A tryptophan on a beta strand marks the binding site of this target, the HMA domain of the manganese-exporting P-type ATPase from Mycobacterium leprae. An 82-residue minibinder lays its second helix across that tryptophan and pairs its first strand with a target strand.

Target sequence: GRMRIQIEWVRSNPRRAVTVEEAIAKCNGVRVVHAYPRTGSVVVWYSPRCCDRQSILAAISGAAHVAA

Starting binder: SIKVYEGPTMSVEEAEKLIEKEIKEVEKKKKSKKLKEAIEKLNDAIEYLESMVGMMIKSGETESLANVKDILKKAMKVLDSV

The two are predicted to dock like this:
């Protein structure tokens, strides 16, 4: 499976992109995560059988607090 | 604000063809107000294929990636020209 997550506070901010990548990479079922500061997009490839979508969203929320 | 976009996946070949299509749209619309929309679609396609390359490398499925470097390079060149 694949999802693209538009996160405006990542746009033009490489440090926040890395923080989001690291947070999402820890989630169960995530195979690859790439955050793109140029567009503010985060792309996640995941195992639909193993992935908890709520964990990915929670990781983003946690990364937002740390990066603030 | 966070917006999530999901949908069916595509093959590497399909993603390469999508990039070619979106390159043509950007080139066609360079002198129109629709250029911004075309650029956004091209960026989405680039990110799709680039992140899929990362997944294919991790899984060892690298034979289908023979043309990926060339198409991504072409797409980035088009973006630099606008």
């Amino acid at each position: 499976g694949r999802m693209r997550i538009q996160i405006e506070w990542v746009r033009s901010n490489p440090r926040r992109a890395v923080t989001v990548e690291e947070a999402i990479a820890k989630c169960n079922g995530v195979r690859v995560v790439h955050a793109y500061p140029r567009t503010g997009s985060v792309v996640v490839w995941y195992s639909p059988r193993c992935c908890d979508r709520q964990s990915i969203l929670a990781a983003i929320s946690g990364a937002a607090h740390v990066a603030a | 604000s966070i917006k999530v976009y999901e949908g069916p996946t595509m093959s590497v070949e399909e993603a390469e063809k999508l990039i070619e299509k979106e390159i043509k749209e950007v080139e066609k619309k360079k002198k129109s107000k629709k250029l911004k929309e075309a650029i956004e679609k091209l960026n989405d396609a680039i990110e799709y294929l680039e992140s899929m390359v990362g997944m294919m490398i991790k899984s060892g499925e690298t034979e289908s990636l023979a043309n990926v470097k060339d198409i991504l390079k072409k797409a980035m060149k088009v973006l630099d020209s606008v």

All structures and outcomes here are computed, and only experiments could confirm them. Each variant is built from the best design so far and compared with it.

## Variant 1: position 44

Binder Asp44, in helix 2, lies against target Arg4 and forms a salt bridge with it. What does Asp44 to Glu do?

Result: The variant ranks worse and is dropped. No reliable binding arrangement emerges. Since the charge is unchanged, the extra length may fit poorly in this setting.

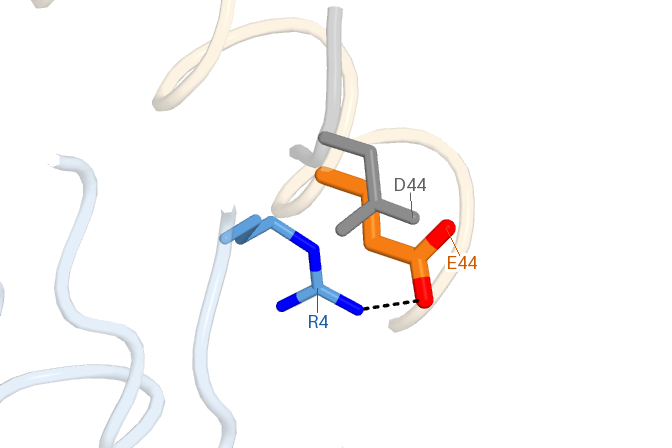
Asp44 to Glu beside target Arg4, with the old side chain gray, the new one orange and the target residue blue. These views use one predicted model apiece and draw its polar contacts as dashes; some don't hold up in repeat predictions, and the text doesn't count them.

## Variant 2: position 48

Binder Tyr48, in helix 2, rests against target Arg2 and Trp45. How does Tyr48 to Ala fare?

Result: It is predicted to bind more weakly, so Tyr48 stays. The binder's placement becomes uncertain, probably because a methyl group cannot cover the surface that the ring does.

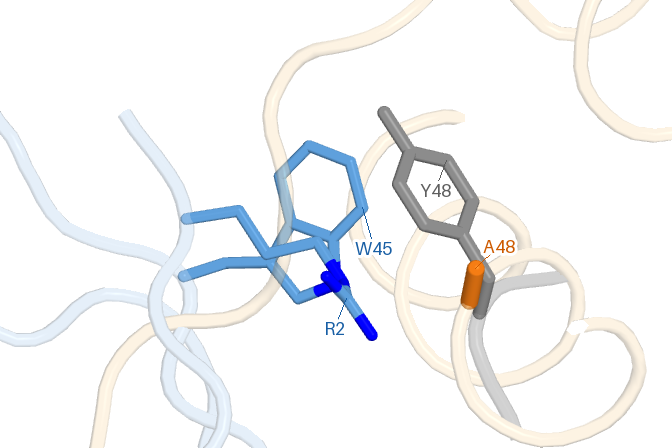
Tyr48 to Ala, overlaid on the earlier pose, with target Arg2 and Trp45.

## Variant 3: position 79

Binder Leu79, in helix 3, only grazes target Arg38. What follows from Leu79 to Gln?

Result: The ranking is about the same, and Leu79 stays. Gln79 settles against target Arg38, and binder Lys58 against target Arg31. Losses may offset these gains: binder Asn43's hydrogen bond to target Arg38, binder Asp44's salt bridge, and binder Glu50's packing against target Tyr36.

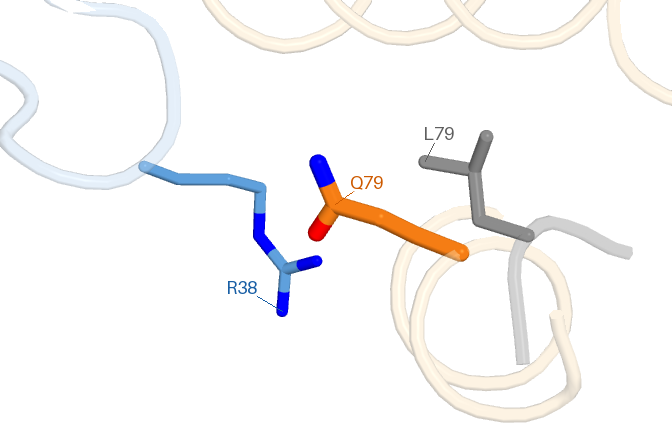
Leu79 to Gln beside target Arg38.

## Variant 4: position 54

Binder Gly54, in helix 2, makes faint contact with target Val32. What does Gly54 to Ser change?

Result: This variant ranks better and becomes the best design so far. Ser54 meets target His34 and hydrogen-bonds to it, while binder Ser1 gains a backbone hydrogen bond with target Glu8. The hydroxyl likely gives the histidine a partner that glycine cannot supply.

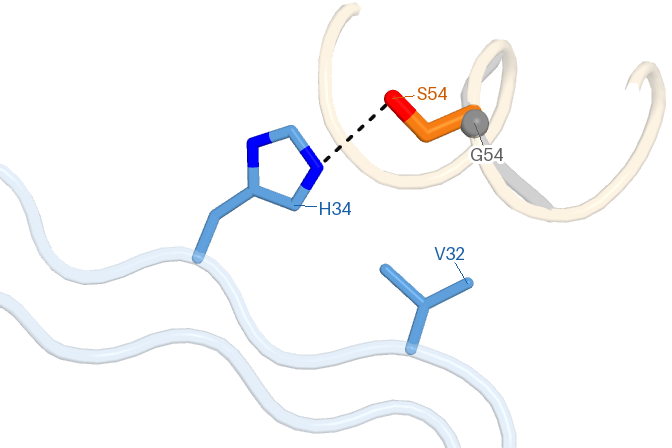
Gly54 to Ser with target Val32 and His34.

## Variant 5: positions 2 and 52

Binder Ile2, in strand 1, brushes target Ile5, Gln6, Ile7, Leu57 and Ile60. Binder Met52, in helix 2, lies on target Trp45. What happens with Ile2 to Tyr plus Met52 to Ala?

Result: The pair ranks worse, and neither is kept. The complex is no longer confidently modelled. Tyrosine may crowd the strand, or alanine may uncover the tryptophan, but the effects cannot be separated.

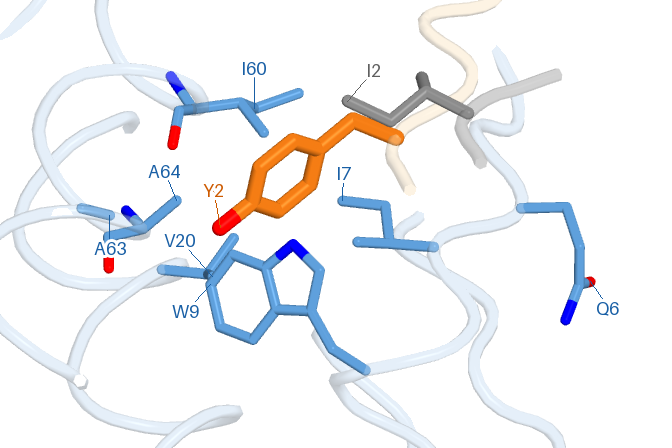
Ile2 to Tyr, overlaid on the earlier pose, with target residues including Gln6, Ile7 and Ile60.

## Variant 6: positions 3 and 55

Binder Lys3, in strand 1, pairs through its backbone with target Gln6. Binder Met55, in helix 2, nestles against target Arg31, Val32 and Trp45. How do Lys3 to Asn and Met55 to Leu fare together?

Result: Predicted binding is far weaker, and the pair is dropped. No dependable pose remains. Asparagine generally suits strands less well than lysine, though this variant alone cannot assign blame.

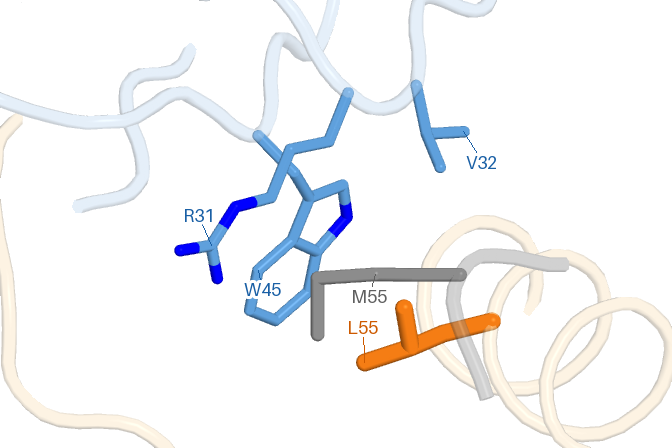
Met55 to Leu with target Arg31, Val32 and Trp45.

## Variant 7: positions 6 and 44

From a loop, binder Glu6 touches target Met3, hydrogen-bonds to target Tyr46 and forms a salt bridge with target Arg53. Binder Asp44 pairs with target Arg4. What comes of Glu6 to Met plus Asp44 to Glu?

Result: The variant ranks far worse and is discarded. Its docking is uncertain. Methionine cannot replace the carboxylate's polar bonds, which may contribute, but the two substitutions are confounded.

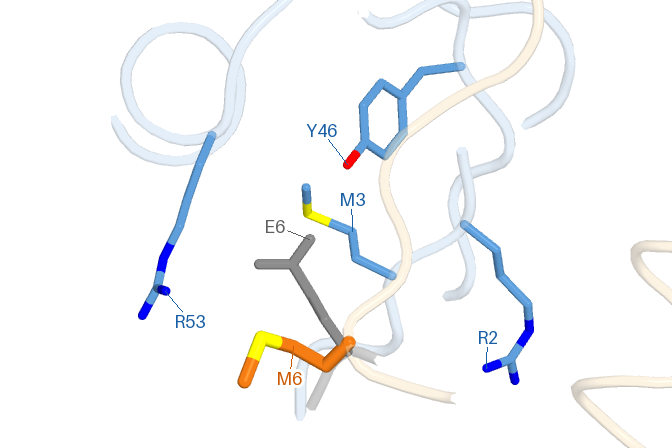
Glu6 to Met, overlaid on the earlier pose, with target Arg2, Met3, Tyr46 and Arg53.

## Variant 8: position 47

Binder Glu47, in helix 2, lies against target Tyr36 and Thr39 and hydrogen-bonds to target Thr39 and Ser41. What does Glu47 to Asp do?

Result: It is predicted to bind far more weakly, so Glu47 stays. The binder finds no convincing position. Aspartate keeps the charge but is probably too short to reach both hydroxyls.

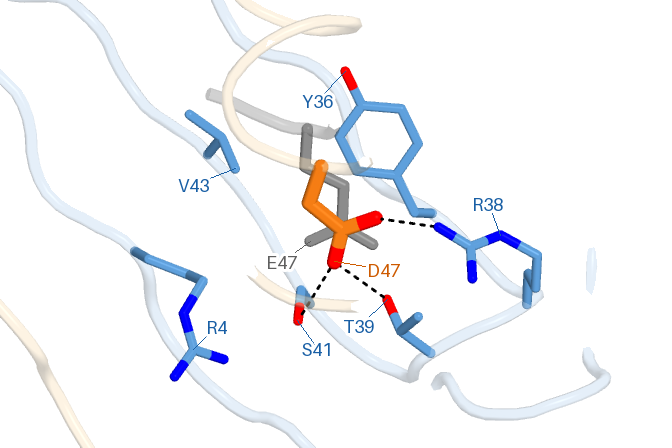
Glu47 to Asp with target residues including Tyr36, Thr39 and Ser41.

## Variant 9: positions 51 and 55

Binder Ser51, in helix 2, touches target His34 and Val43 and hydrogen-bonds to target Trp45. Binder Met55 covers target Arg31, Val32 and Trp45. What follows from Ser51 to Ala with Met55 to Asp?

Result: The combination ranks far worse and is set aside. Its contacts cannot be read reliably. Losing the hydroxyl, putting a charge against nonpolar surface, or both could be responsible.

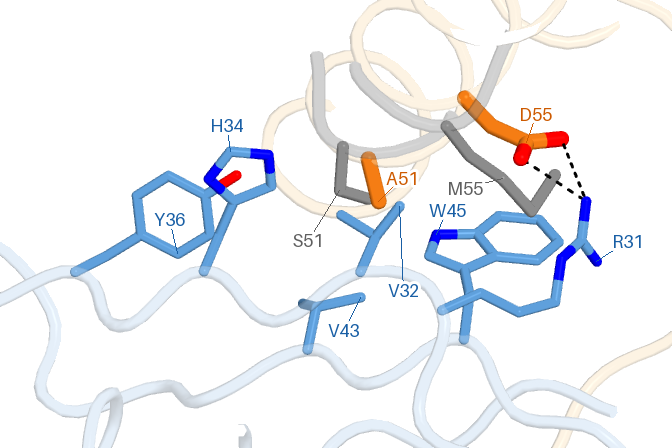
Ser51 to Ala and Met55 to Asp with target residues including Val32, His34, Val43 and Trp45.

## Variant 10: position 55

Binder Met55 still sits against target Arg31, Val32 and Trp45. How does Met55 to Leu fare alone?

Result: It is predicted to bind more tightly, and Leu55 joins Ser54 in the best design so far. Leucine touches the same residues, perhaps filling the space with less flexibility to lose. Variant 6's decline therefore seems to involve Lys3 to Asn, alone or in combination.

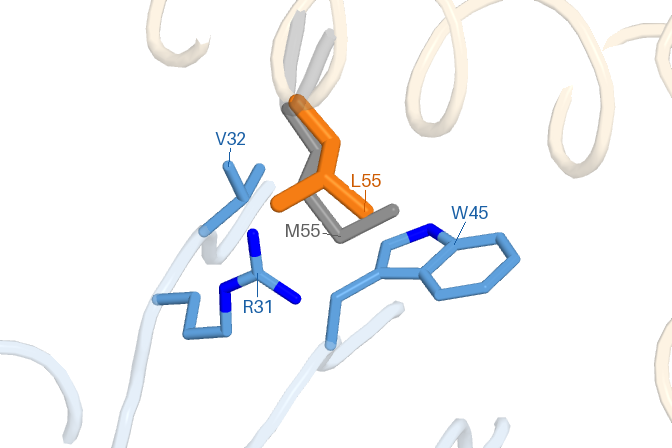
Met55 to Leu beside target Arg31, Val32 and Trp45.

## Variant 11: position 44

Binder Asp44 retains its salt bridge with target Arg4. With binder Leu55 in place, what does Asp44 to Glu do?

Result: The variant ranks far worse, so Asp44 stays. The model gives no trustworthy complex, leaving the size of the drop unexplained.

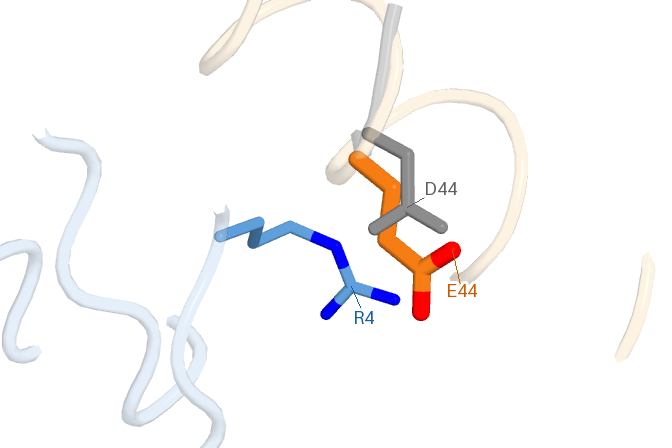
Asp44 to Glu, overlaid on the earlier pose, with target Arg4.

## Variant 12: position 52

Binder Met52 leans on target Trp45. What is the effect of Met52 to Leu?

Result: Predicted binding is essentially unchanged, and Met52 stays. Leucine also contacts the tryptophan, suggesting that either hydrophobic side chain can serve.

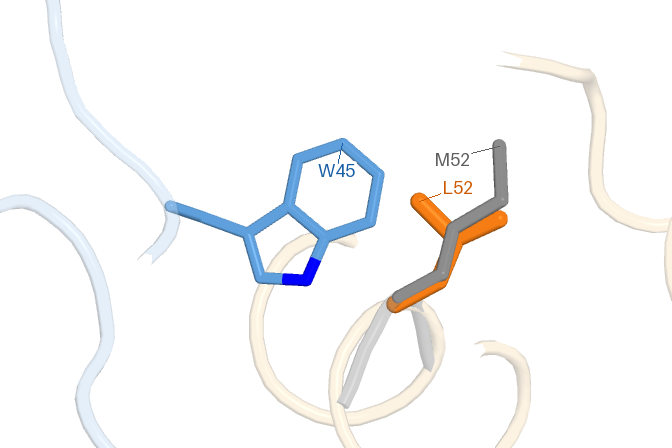
Met52 to Leu beside target Trp45.

## Variant 13: position 50

Binder Glu50, in helix 2, rests on target Tyr36 and hydrogen-bonds to it. How does Glu50 to Asp compare?

Result: It ranks worse and is not kept. Asp50 preserves both interactions, and binder Met76 gains contact with target Arg38, so the contacts do not explain the decline.

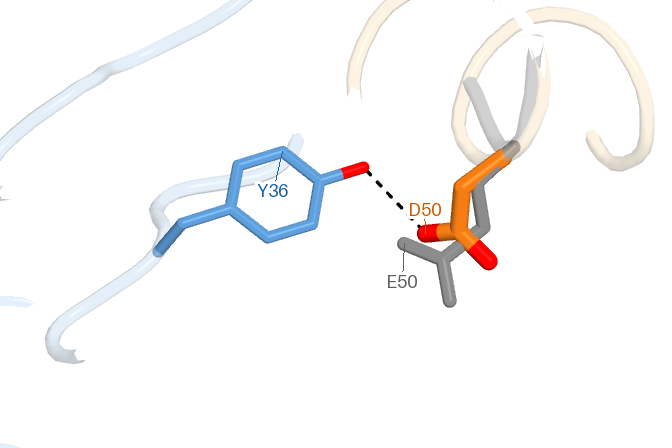
Glu50 to Asp beside target Tyr36.

## Variant 14: position 48

Binder Tyr48 spans target Arg2 and Trp45. What happens with Tyr48 to Ile?

Result: Far weaker binding is predicted, and Tyr48 stays. The bound arrangement is unresolved. With alanine also unfavorable, the site seems to want tyrosine's flat ring, a shape that suits arginine and tryptophan neighbors.

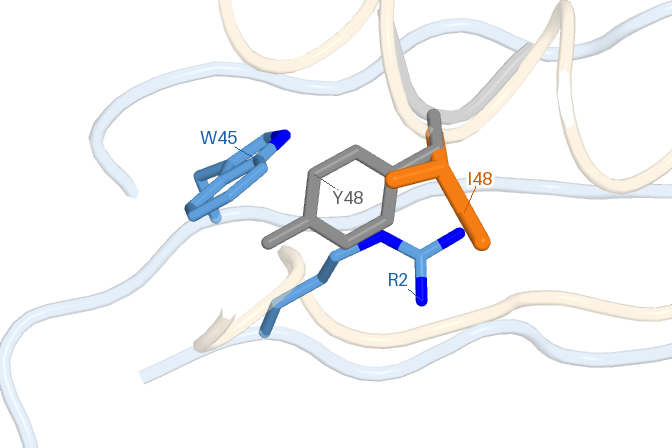
Tyr48 to Ile, overlaid on the earlier pose, with target Arg2 and Trp45.

## Variant 15: position 47

Binder Glu47 lies beside target Tyr36 and hydrogen-bonds to target Thr39 and Ser41. What does Glu47 to Leu bring?

Result: The variant ranks far worse, so Glu47 remains. The binder cannot be placed with confidence. Leucine's side chain makes no hydrogen bonds, and together with the aspartate result this suggests that both reach and polarity matter.

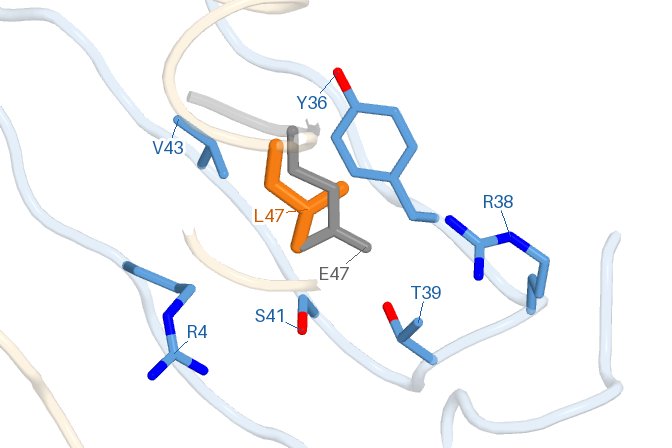
Glu47 to Leu with target residues including Tyr36, Thr39 and Ser41.

## Variant 16: positions 37 and 44

Binder Glu37, in helix 2, has no lasting contact with the target, while binder Asp44 pairs with target Arg4. What comes of Glu37 to Pro plus Asp44 to Glu?

Result: The pair ranks better, and both are carried forward. Glu44 keeps the salt bridge and also lies along target Arg4, while Pro37 makes no steady target contact. Since Glu44 alone ranks far worse in the same design, proline may adjust the helix to accommodate it, although Pro37 is untested alone.

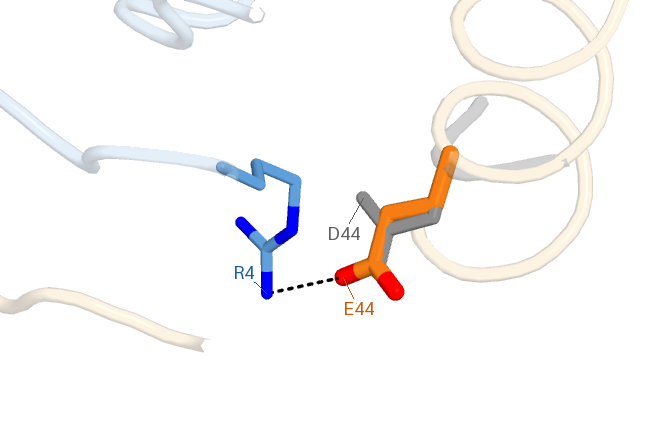
Asp44 to Glu beside target Arg4.

## Variant 17: positions 50 and 52

Binder Glu50 touches and hydrogen-bonds to target Tyr36, and binder Met52 rests on target Trp45. How do Glu50 to Asp and Met52 to Leu fare together?

Result: The variant is predicted to bind more tightly, and both are kept. Asp50 and Leu52 make the same contacts as their predecessors, leaving the gain unexplained. Neither helps alone in the earlier design, so the benefit may depend on their pairing or on binder Pro37 and Glu44.

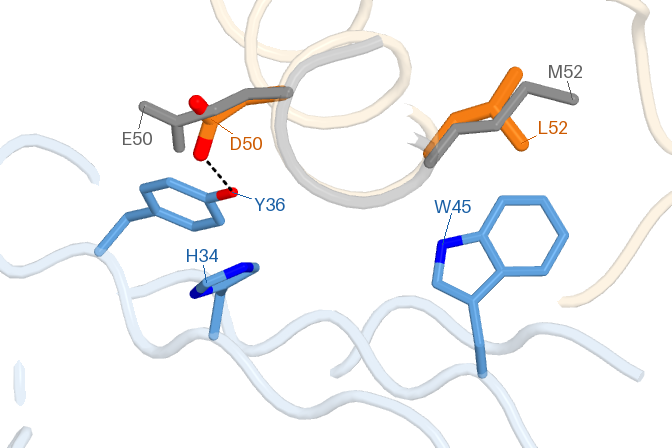
Glu50 to Asp and Met52 to Leu with target His34, Tyr36 and Trp45.

## The overall best design

Variant 17 is the overall best and ranks far better than the start, with a confidently predicted interface. It carries Glu37 to Pro, Asp44 to Glu, Glu50 to Asp, Met52 to Leu, Gly54 to Ser and Met55 to Leu.

Final binder: SIKVYEGPTMSVEEAEKLIEKEIKEVEKKKKSKKLKPAIEKLNEAIEYLDSLVSLMIKSGETESLANVKDILKKAMKVLDSV

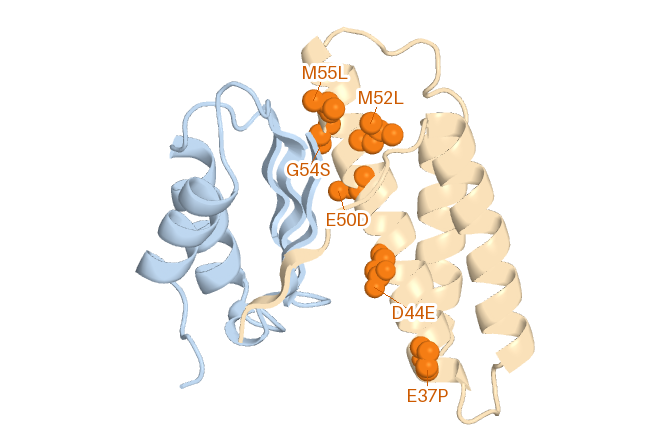
The final complex, with the target pale blue, the binder pale orange and side chains that differ from the start as orange spheres.

## What this target wants

Around target Trp45, the predictions favor a binder with an aromatic Tyr48, leucine or methionine at 52, and leucine at 55, alongside a hydrogen bond from Ser51. They favor polar partners nearby: binder Glu47 reaching target Thr39 and Ser41, and binder Ser54 meeting target His34. Acidic side chains at binder positions 44 and 50 engage target Arg4 and Tyr36 respectively, and their preferred length depends on the rest of the design.

The modelled interface also retains backbone pairing from binder Lys3 and Tyr5 to target Gln6 and Arg4, and the salt bridge from binder Glu6 to target Arg53.

The predictions argue against shortening binder Glu47, making it nonpolar, or trading binder Tyr48 for an aliphatic residue. Binder Asn3 is suspect too. Tyr2, Met6, Ala51, Ala52 and Asp55 in the binder call for caution, although each appears only within an unfavorable pair.